Biochemist: Which surface of the target does this binder cover?

Structural biologist: The target is a Coenzyme Q-binding protein COQ10 START domain-containing protein from Sulfolobaceae. The binder lies across a greasy loop rich in phenylalanine and proline, flanked by strand arginines on one side and a helix studded with methionines on the other.

Biochemist: Here are the two starting sequences, each numbered along its own chain.
Target: MARFQVDYELKCDRNEVLNKLKDIRSIPTYWKGTRELQVISDDGKVAYAKVRFAFPASGKVRITRLDDGIRMDYLEGPFTGYQETLVGTEKIVSTWDVKFNWMFKMMEKKNVEHFKEGTKHALMRLQGIEVQP
Starting binder: DEEDENESPAEKDDRIFSTMEALTAALEKALKEGNAGAFLTTLEIYREVGRKYFGEDFAERYYDFFYSLYLFAKAAGLMKN

Structure prediction before any mutation:
Amino acid sequence: MARFQVDYELKCDRNEVLNKLKDIRSIPTYWKGTRELQVISDDGKVAYAKVRFAFPASGKVRITRLDDGIRMDYLEGPFTGYQETLVGTEKIVSTWDVKFNWMFKMMEKKNVEHFKEGTKHALMRLQGIEVQP
Amino acid sequence: DEEDENESPAEKDDRIFSTMEALTAALEKALKEGNAGAFLTTLEIYREVGRKYFGEDFAERYYDFFYSLYLFAKAAGLMKN
């Protein structure tokens, strides 16, 4: 089990950020670790989707729209568990609690650092902030 | 057989992604079995296919990732020479 948080300062309108987060089909445009998201069902609050990661692997996710963010439950794939992204008044916080499959578990510390970096970049792109290599 | 003109762009994208998924699974299997030869051979194929369809940055990043994983497993005594 790997649990960590990433936060980033809120630099634009909170409602714009929330609207973009809840527009779940837009996730691959800023969350580059998610290559594709194929929505299977979406009732306005809970969506189920197939995901293709930037790493060539597939998974299944359940996305729940919250008043102040979204929660993604990773049901199948190279890791399982959840991430939850909440938009406060001064910062956006993404909390991760995931279990890597055994291949990725062998390098768990490095994977966590990669996830932290990718999450920070996603929170920047979410707000229209340019991310450079 | 690098391009199939009877294949739609979407079908081609699906086939390429599925190929990379299969290569990833083969790398995992070779690692689980401690089969260094199969792992390294498959990794070279992974790099070449990844370079062709996803670009040099993709190929280098994931080659380095899998090679580091191999070195870690080898240092831990999990790989056969």

Structural biologist: Helices 1 and 3 of the binder make most of the contacts. Phe17 reaches the target's Arg35, Arg52, Pro56 and Ala57, while Leu69 sits on its Met103, Met106 and Met107. Structures and changes in binding alike are computed here; nothing was measured.

Biochemist: Take E21D+F66W. Glu21, on helix 1, hydrogen-bonds to the target's Ser58, side chain and backbone. Phe66, on helix 3, packs against its Phe55 and Met103.

Structural biologist: The pair is strongly disfavored by the calculation, so the starting design remains the parent. No reliable placement emerges, so new contacts can't be read. Asp keeps the charge but is shorter, and Trp is bulkier than Phe; either change could be at fault.

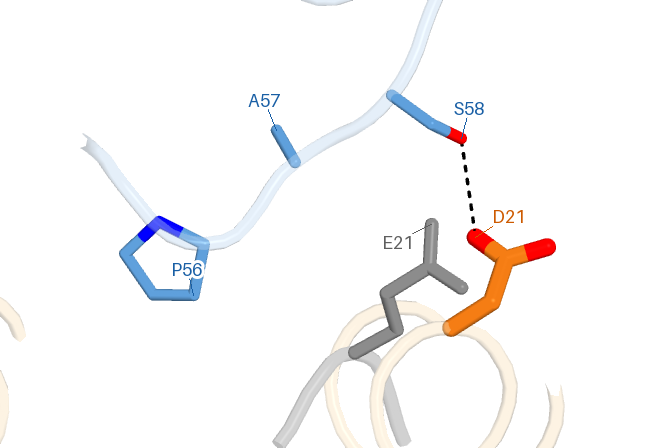
E21D, with the old side chain gray, the new one orange and the target's Pro56, Ala57 and Ser58 blue. Only one of the repeated predictions is pictured each time, with dashes for its possible hydrogen bonds; the text goes by what most predictions agree on, which may be fewer bonds.

Biochemist: Next, F17T+Y62Q. Phe17 has the contacts you described, and Tyr62, on helix 3, packs on the target's Phe55.

Structural biologist: Strongly disfavored; the parent stands. Again the binder has no dependable position. Both edits replace an aromatic ring with a smaller polar group, probably a poor trade beside this greasy loop.

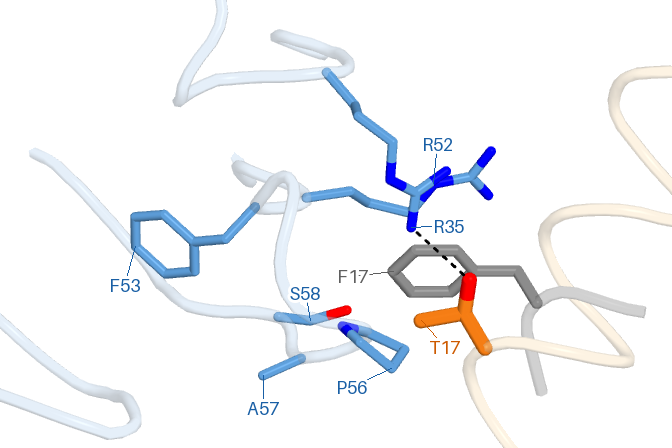
F17T beside the target's Arg35, Arg52, Phe53, Pro56, Ala57 and Ser58.

Biochemist: E21R+L78E reverses the charge at Glu21, which holds the target's Ser58. Leu78, in a loop, only grazes its Met106.

Structural biologist: The calculation strongly disfavors this design too, and the parent is unchanged. The model can't settle on a pose. Arg is longer and oppositely charged, so it may not replace Glu's bonds to Ser58, though L78E was changed alongside it.

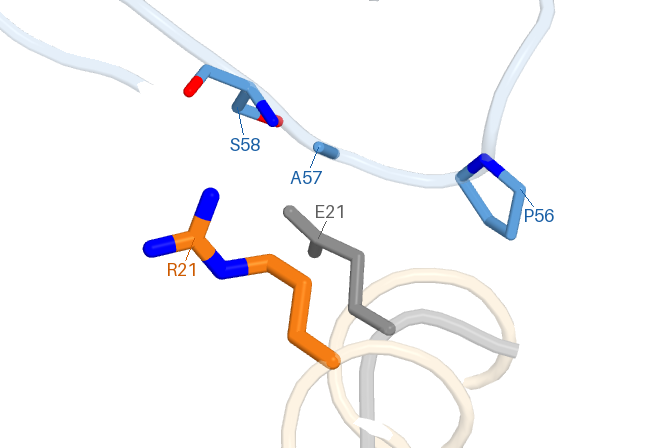
E21R, drawn with the target's Pro56, Ala57 and Ser58.

Biochemist: What about L31V+F72Y? Leu31, on helix 1, packs on the target's Trp102; Phe72, on helix 3, packs on its Met106.

Structural biologist: It is neither favored nor disfavored, so the parent is kept. Val31 still packs on Trp102, while Tyr72 merely skims Met106. Val is nearly as greasy as Leu, which may be why little changes.

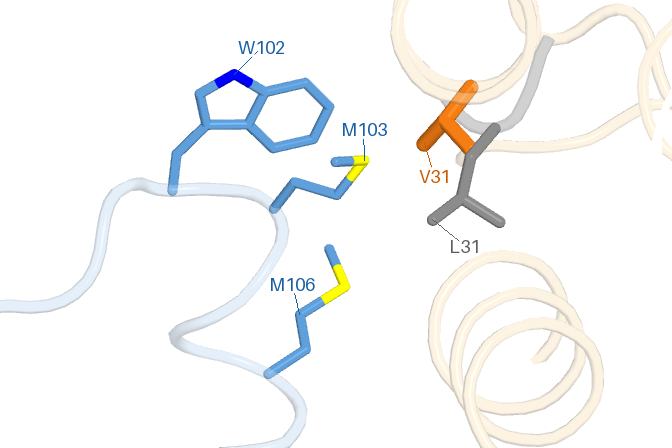
L31V near the target's Trp102, Met103 and Met106.

Biochemist: F17H+E28A returns to Phe17, on the target's arginines, Pro56 and Ala57. It also trims Glu28, on helix 1, which packs on the target's Trp102 and Met103.

Structural biologist: Strongly disfavored, with no change of parent. The predicted pose is lost. His is aromatic but smaller and more polar than Phe, so it may fill the site less well; the loss of Glu28 could also contribute.

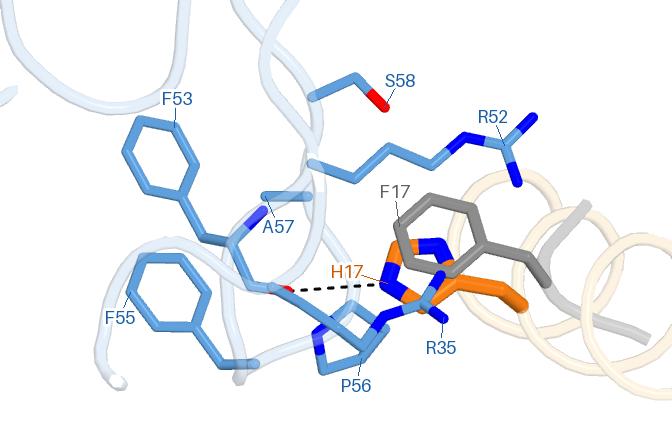
F17H among the target's Arg35, Arg52, Phe53, Phe55, Pro56, Ala57 and Ser58.

Biochemist: D14S+F17Y changes two neighbors on helix 1. Asp14 forms a salt bridge with the target's Arg52, and Phe17 packs as before.

Structural biologist: This one is strongly favored by the calculation and becomes the parent. Ser14 now hydrogen-bonds to Arg52. Tyr17 keeps its packing on Arg35, Arg52 and Pro56, and its side chain adds hydrogen bonds to the backbone of Phe53, Phe55 and Ala57. A ring with a polar hydroxyl plausibly suits a greasy loop with exposed backbone. Why giving up a salt bridge would cost so little isn't clear from the contacts, and the two edits aren't separated.

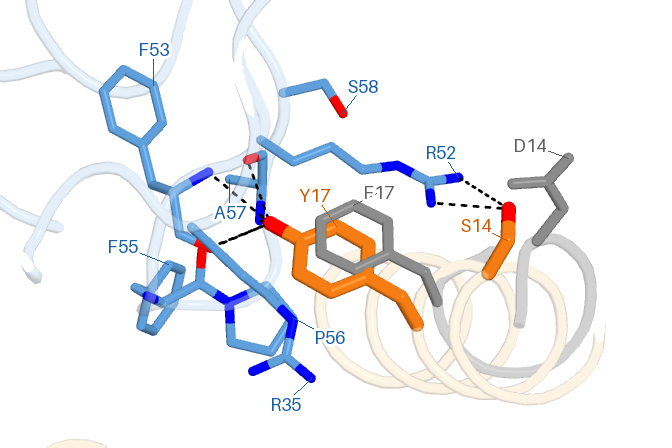
D14S+F17Y with the target's Arg35, Arg52, Phe53, Phe55, Pro56, Ala57 and Ser58.

Biochemist: On that parent, E28A+L69N. Glu28 packs on the target's Trp102 and Met103, Leu69 on its Met103, Met106 and Met107.

Structural biologist: Disfavored, though less severely than many; the parent stays. Ala28 keeps only Met103, and Asn69 just brushes the three methionines. A polar amide is likely a weak partner for them, but the loss at Trp102 may matter as well.

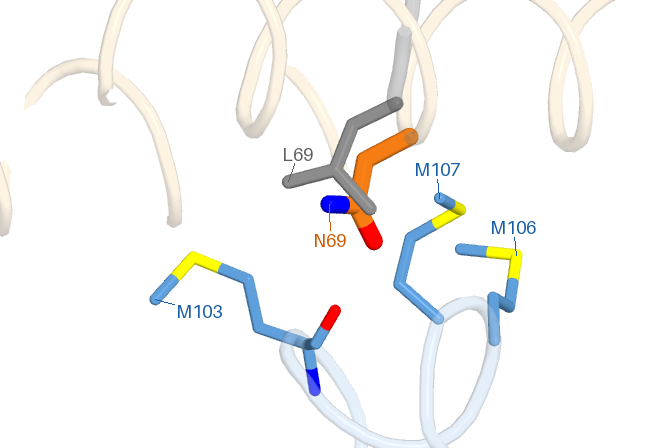
L69N facing the target's Met103, Met106 and Met107.

Biochemist: F65Y+L71E is on helix 3. Phe65 packs on the target's Phe55, Phe104 and Met107; Leu71 has no steady contact.

Structural biologist: Favored, and it becomes the new parent. Tyr65 stays on Phe104 and Met107 and adds packing and a hydrogen bond with Asn111. The hydroxyl probably helps by giving Asn111 a polar partner. Glu71 still touches nothing steadily, so the contacts don't show whether it contributes.

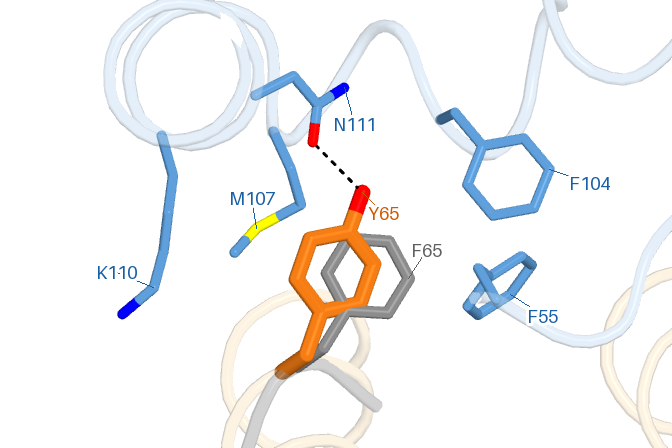
F65Y with the target's Phe55, Phe104, Met107, Lys110 and Asn111.

Biochemist: Y17Q+L31I, then. Tyr17 packs on the target's arginines and Pro56 and bonds to loop backbone; Leu31 now packs on its Trp102, Met103 and Met106.

Structural biologist: The calculation strongly disfavors it, leaving the parent in place. No trustworthy pose remains. Gln can hydrogen-bond but has no ring, which may be what the site misses. Leu to Ile is a milder change, though not cleared.

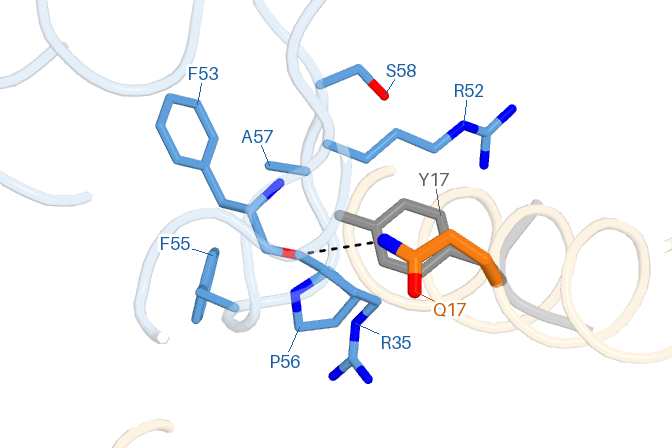
Y17Q beside the target's Arg35, Arg52, Phe53, Phe55, Pro56, Ala57 and Ser58.

Biochemist: Y17I+Y46W makes position 17 purely greasy. Tyr46, on helix 2, barely meets the target's Phe55 and Pro56.

Structural biologist: Strongly disfavored; same parent. The binder's placement is uncertain once more. Ile has neither ring nor hydroxyl, so it can't reproduce Tyr17's packing and hydrogen bonds together. Y46W may add to the trouble.

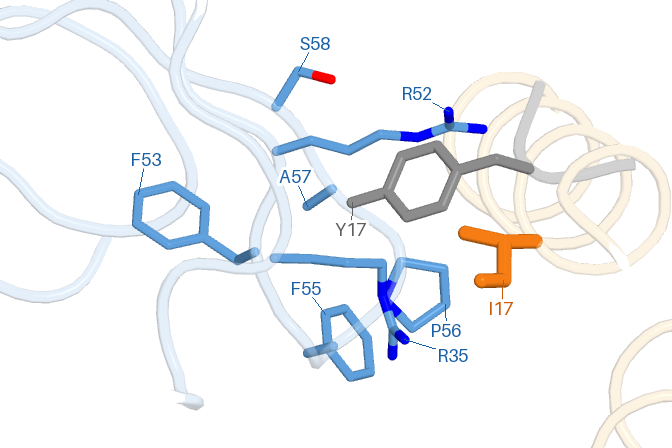
Y17I near the target's Arg35, Arg52, Phe53, Phe55, Pro56, Ala57 and Ser58.

Biochemist: Now S14W+L31P. Ser14 hydrogen-bonds to the target's Arg52; Leu31 packs on its Trp102, Met103 and Met106.

Structural biologist: It is strongly disfavored, and the parent holds. Trp14 packs on Arg35, Glu36 and Arg52, but Pro31 keeps only Trp102, and Ser18 loses its hydrogen bond to Arg52. Proline tends to disrupt a helix, a likely problem at position 31, although the bulky Trp14 can't be excluded.

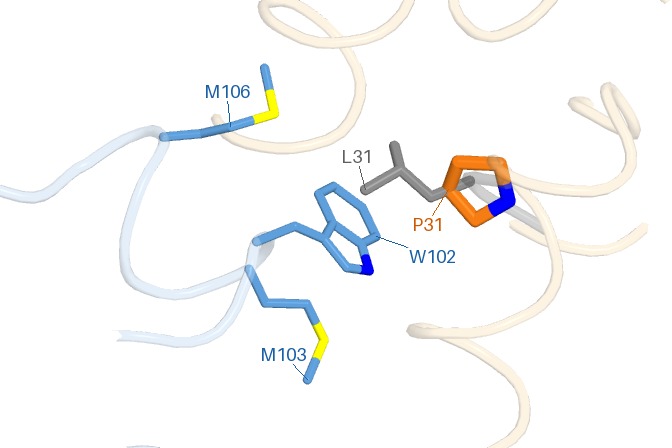
L31P with the target's Trp102, Met103 and Met106.

Biochemist: F66L+F72I shrinks two rings on helix 3. Phe66 packs on the target's Phe55, Met103 and Phe104, Phe72 on its Met107.

Structural biologist: Favored, so this is the parent from here on. Leu66 keeps only Phe55, and Ile72 moves to Met106. Elsewhere, Tyr46 packs on Pro56, and Tyr62 gains packing on Ala54 and a hydrogen bond to the backbone of Phe55. Smaller side chains may let their neighbors settle better, but which edit matters is unresolved.

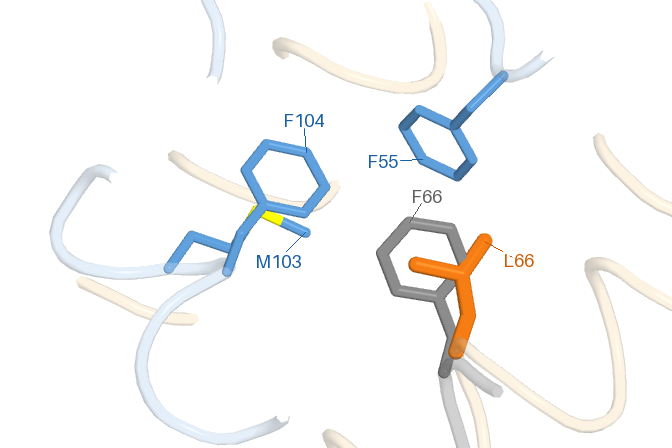
F66L beside the target's Phe55, Met103 and Phe104.

Biochemist: D13Y+Y65Q touches both ends of the interface. Asp13, on helix 1, makes a salt bridge with the target's Arg35; Tyr65 packs on its Phe55, Phe104, Met107 and Asn111 and hydrogen-bonds to Asn111.

Structural biologist: Strongly disfavored, with the parent retained. The whole binder shifts. Tyr13 still packs on and hydrogen-bonds to Arg35, and Gln65 keeps Met107 and the Asn111 bond but loses both phenylalanines. Losing a charge pair and a ring together plausibly hurts; their shares are unknown.

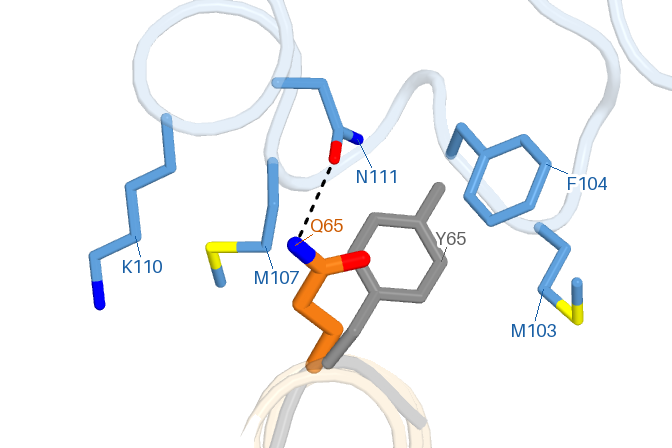
Y65Q near the target's Met103, Phe104, Met107, Lys110 and Asn111, with the old binder laid onto the new pose.

Biochemist: How does M20L+F54R do? Met20, on helix 1, packs on the target's Pro56, and Phe54, on helix 2, hardly reaches its Arg35.

Structural biologist: The calculation is indifferent, so the parent carries on. Leu20 still packs on Pro56. Arg54 places like charge near Arg35, normally unhelpful, but Phe54 was contributing little contact to begin with.

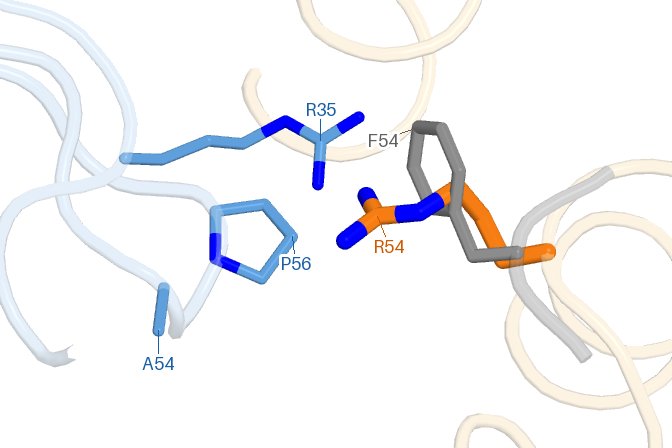
F54R with the target's Arg35, Ala54 and Pro56.

Biochemist: Y17R+L69I puts a positive charge where Tyr17 packs on the target's arginines and Pro56 and bonds to loop backbone. Leu69 packs on its three methionines.

Structural biologist: Strongly disfavored; the parent remains. No confident arrangement survives. Arg17 would bring positive charge toward Arg35 and Arg52, a probable source of repulsion. L69I is a gentler swap, but its effect isn't isolated.

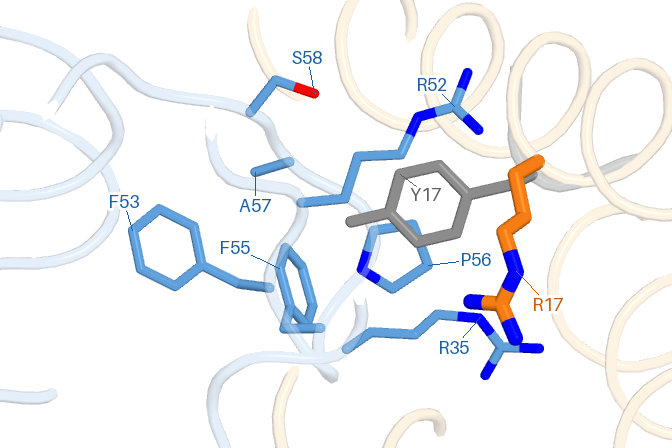
Y17R by the target's Arg35, Arg52, Phe53, Phe55, Pro56, Ala57 and Ser58, with the variant laid onto the earlier design's pose.

Biochemist: And S18D+Y62L? Ser18, on helix 1, hydrogen-bonds to the target's Arg52. Tyr62 packs on its Ala54 and Phe55 and bonds to the backbone of Phe55.

Structural biologist: Strongly disfavored, and the parent is untouched. The pose shifts: Asp18 has no steady contact despite its charge, Leu62 moves onto Met103 and Phe104, and Asp13 loses its salt bridge with Arg35. Leu lacks the hydroxyl needed for Tyr62's hydrogen bond, but the contacts don't say which edit drives the shift.

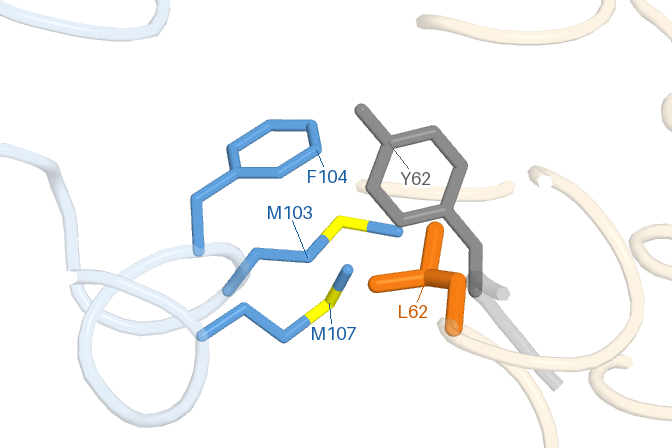
Y62L near the target's Met103, Phe104 and Met107, with the old binder laid onto the new pose.

Biochemist: F54W+Y62S enlarges Phe54, which barely meets the target's Arg35, and cuts back Tyr62, with its contacts to Ala54 and Phe55.

Structural biologist: Neither favored nor disfavored, so the parent stays. Trp54 packs on Arg35 and Pro56, while Ser62 touches nothing steadily. The larger ring may offset what the small Ser gives up.

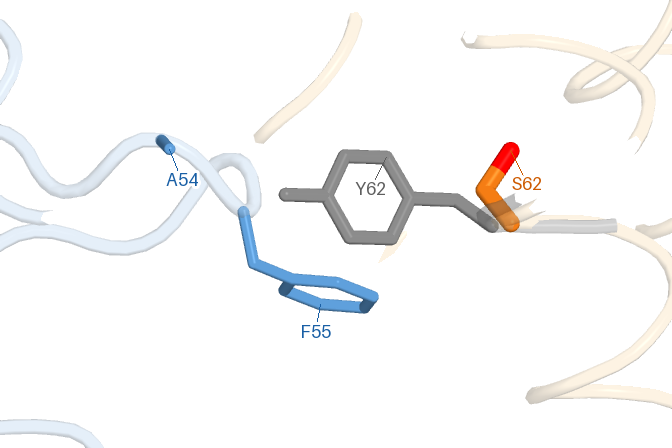
Y62S beside the target's Ala54 and Phe55.

Biochemist: Which design stands as the overall best?

Structural biologist: The parent that came from F66L+F72I, which also carries D14S+F17Y and F65Y+L71E. It is strongly favored over the starting design, and its predicted interface is confident.
Best design: DEEDENESPAEKDSRIYSTMEALTAALEKALKEGNAGAFLTTLEIYREVGRKYFGEDFAERYYDYLYSLYEIAKAAGLMKN

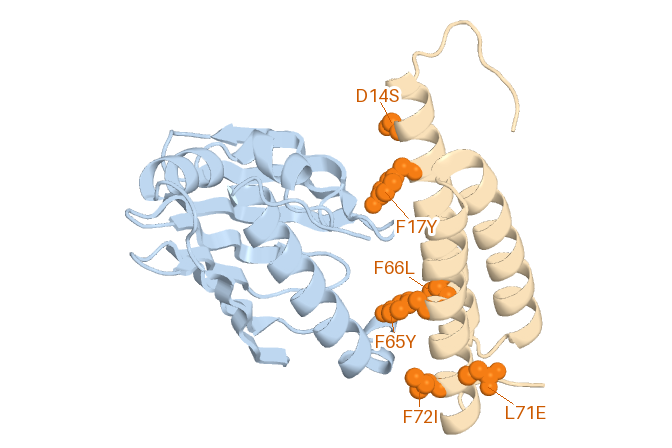
The whole final complex, with the target pale blue, the binder pale orange and the side chains that differ from the start as orange spheres.

Biochemist: So what does this target want from a binder?

Structural biologist: The predictions favor a tyrosine at position 17, with a ring for the target's Pro56 and arginines and a hydroxyl for the loop backbone. Thr, His, Gln, Ile and Arg all fared badly there, though each came with a second edit. Beside it, Ser14 and Ser18 hydrogen-bond to Arg52, and Asp13 pairs with Arg35. Glu21 is best left alone, since both the shorter Asp and the reversed charge of Arg appeared in strongly disfavored pairs.

Biochemist: And along the target's helix?

Structural biologist: Greasy side chains at 31 and 69 suit Trp102 and the methionines. Val is tolerated at 31; proline there and Asn at 69 are best avoided, with the doubt that partners bring. Tyr65 adds a polar contact to Asn111, while Leu66 and Ile72 suggest that smaller can be better on helix 3. Position 54 looks forgiving. Tyr62 makes good contacts, yet the neutral result with Ser62 means it may not be essential.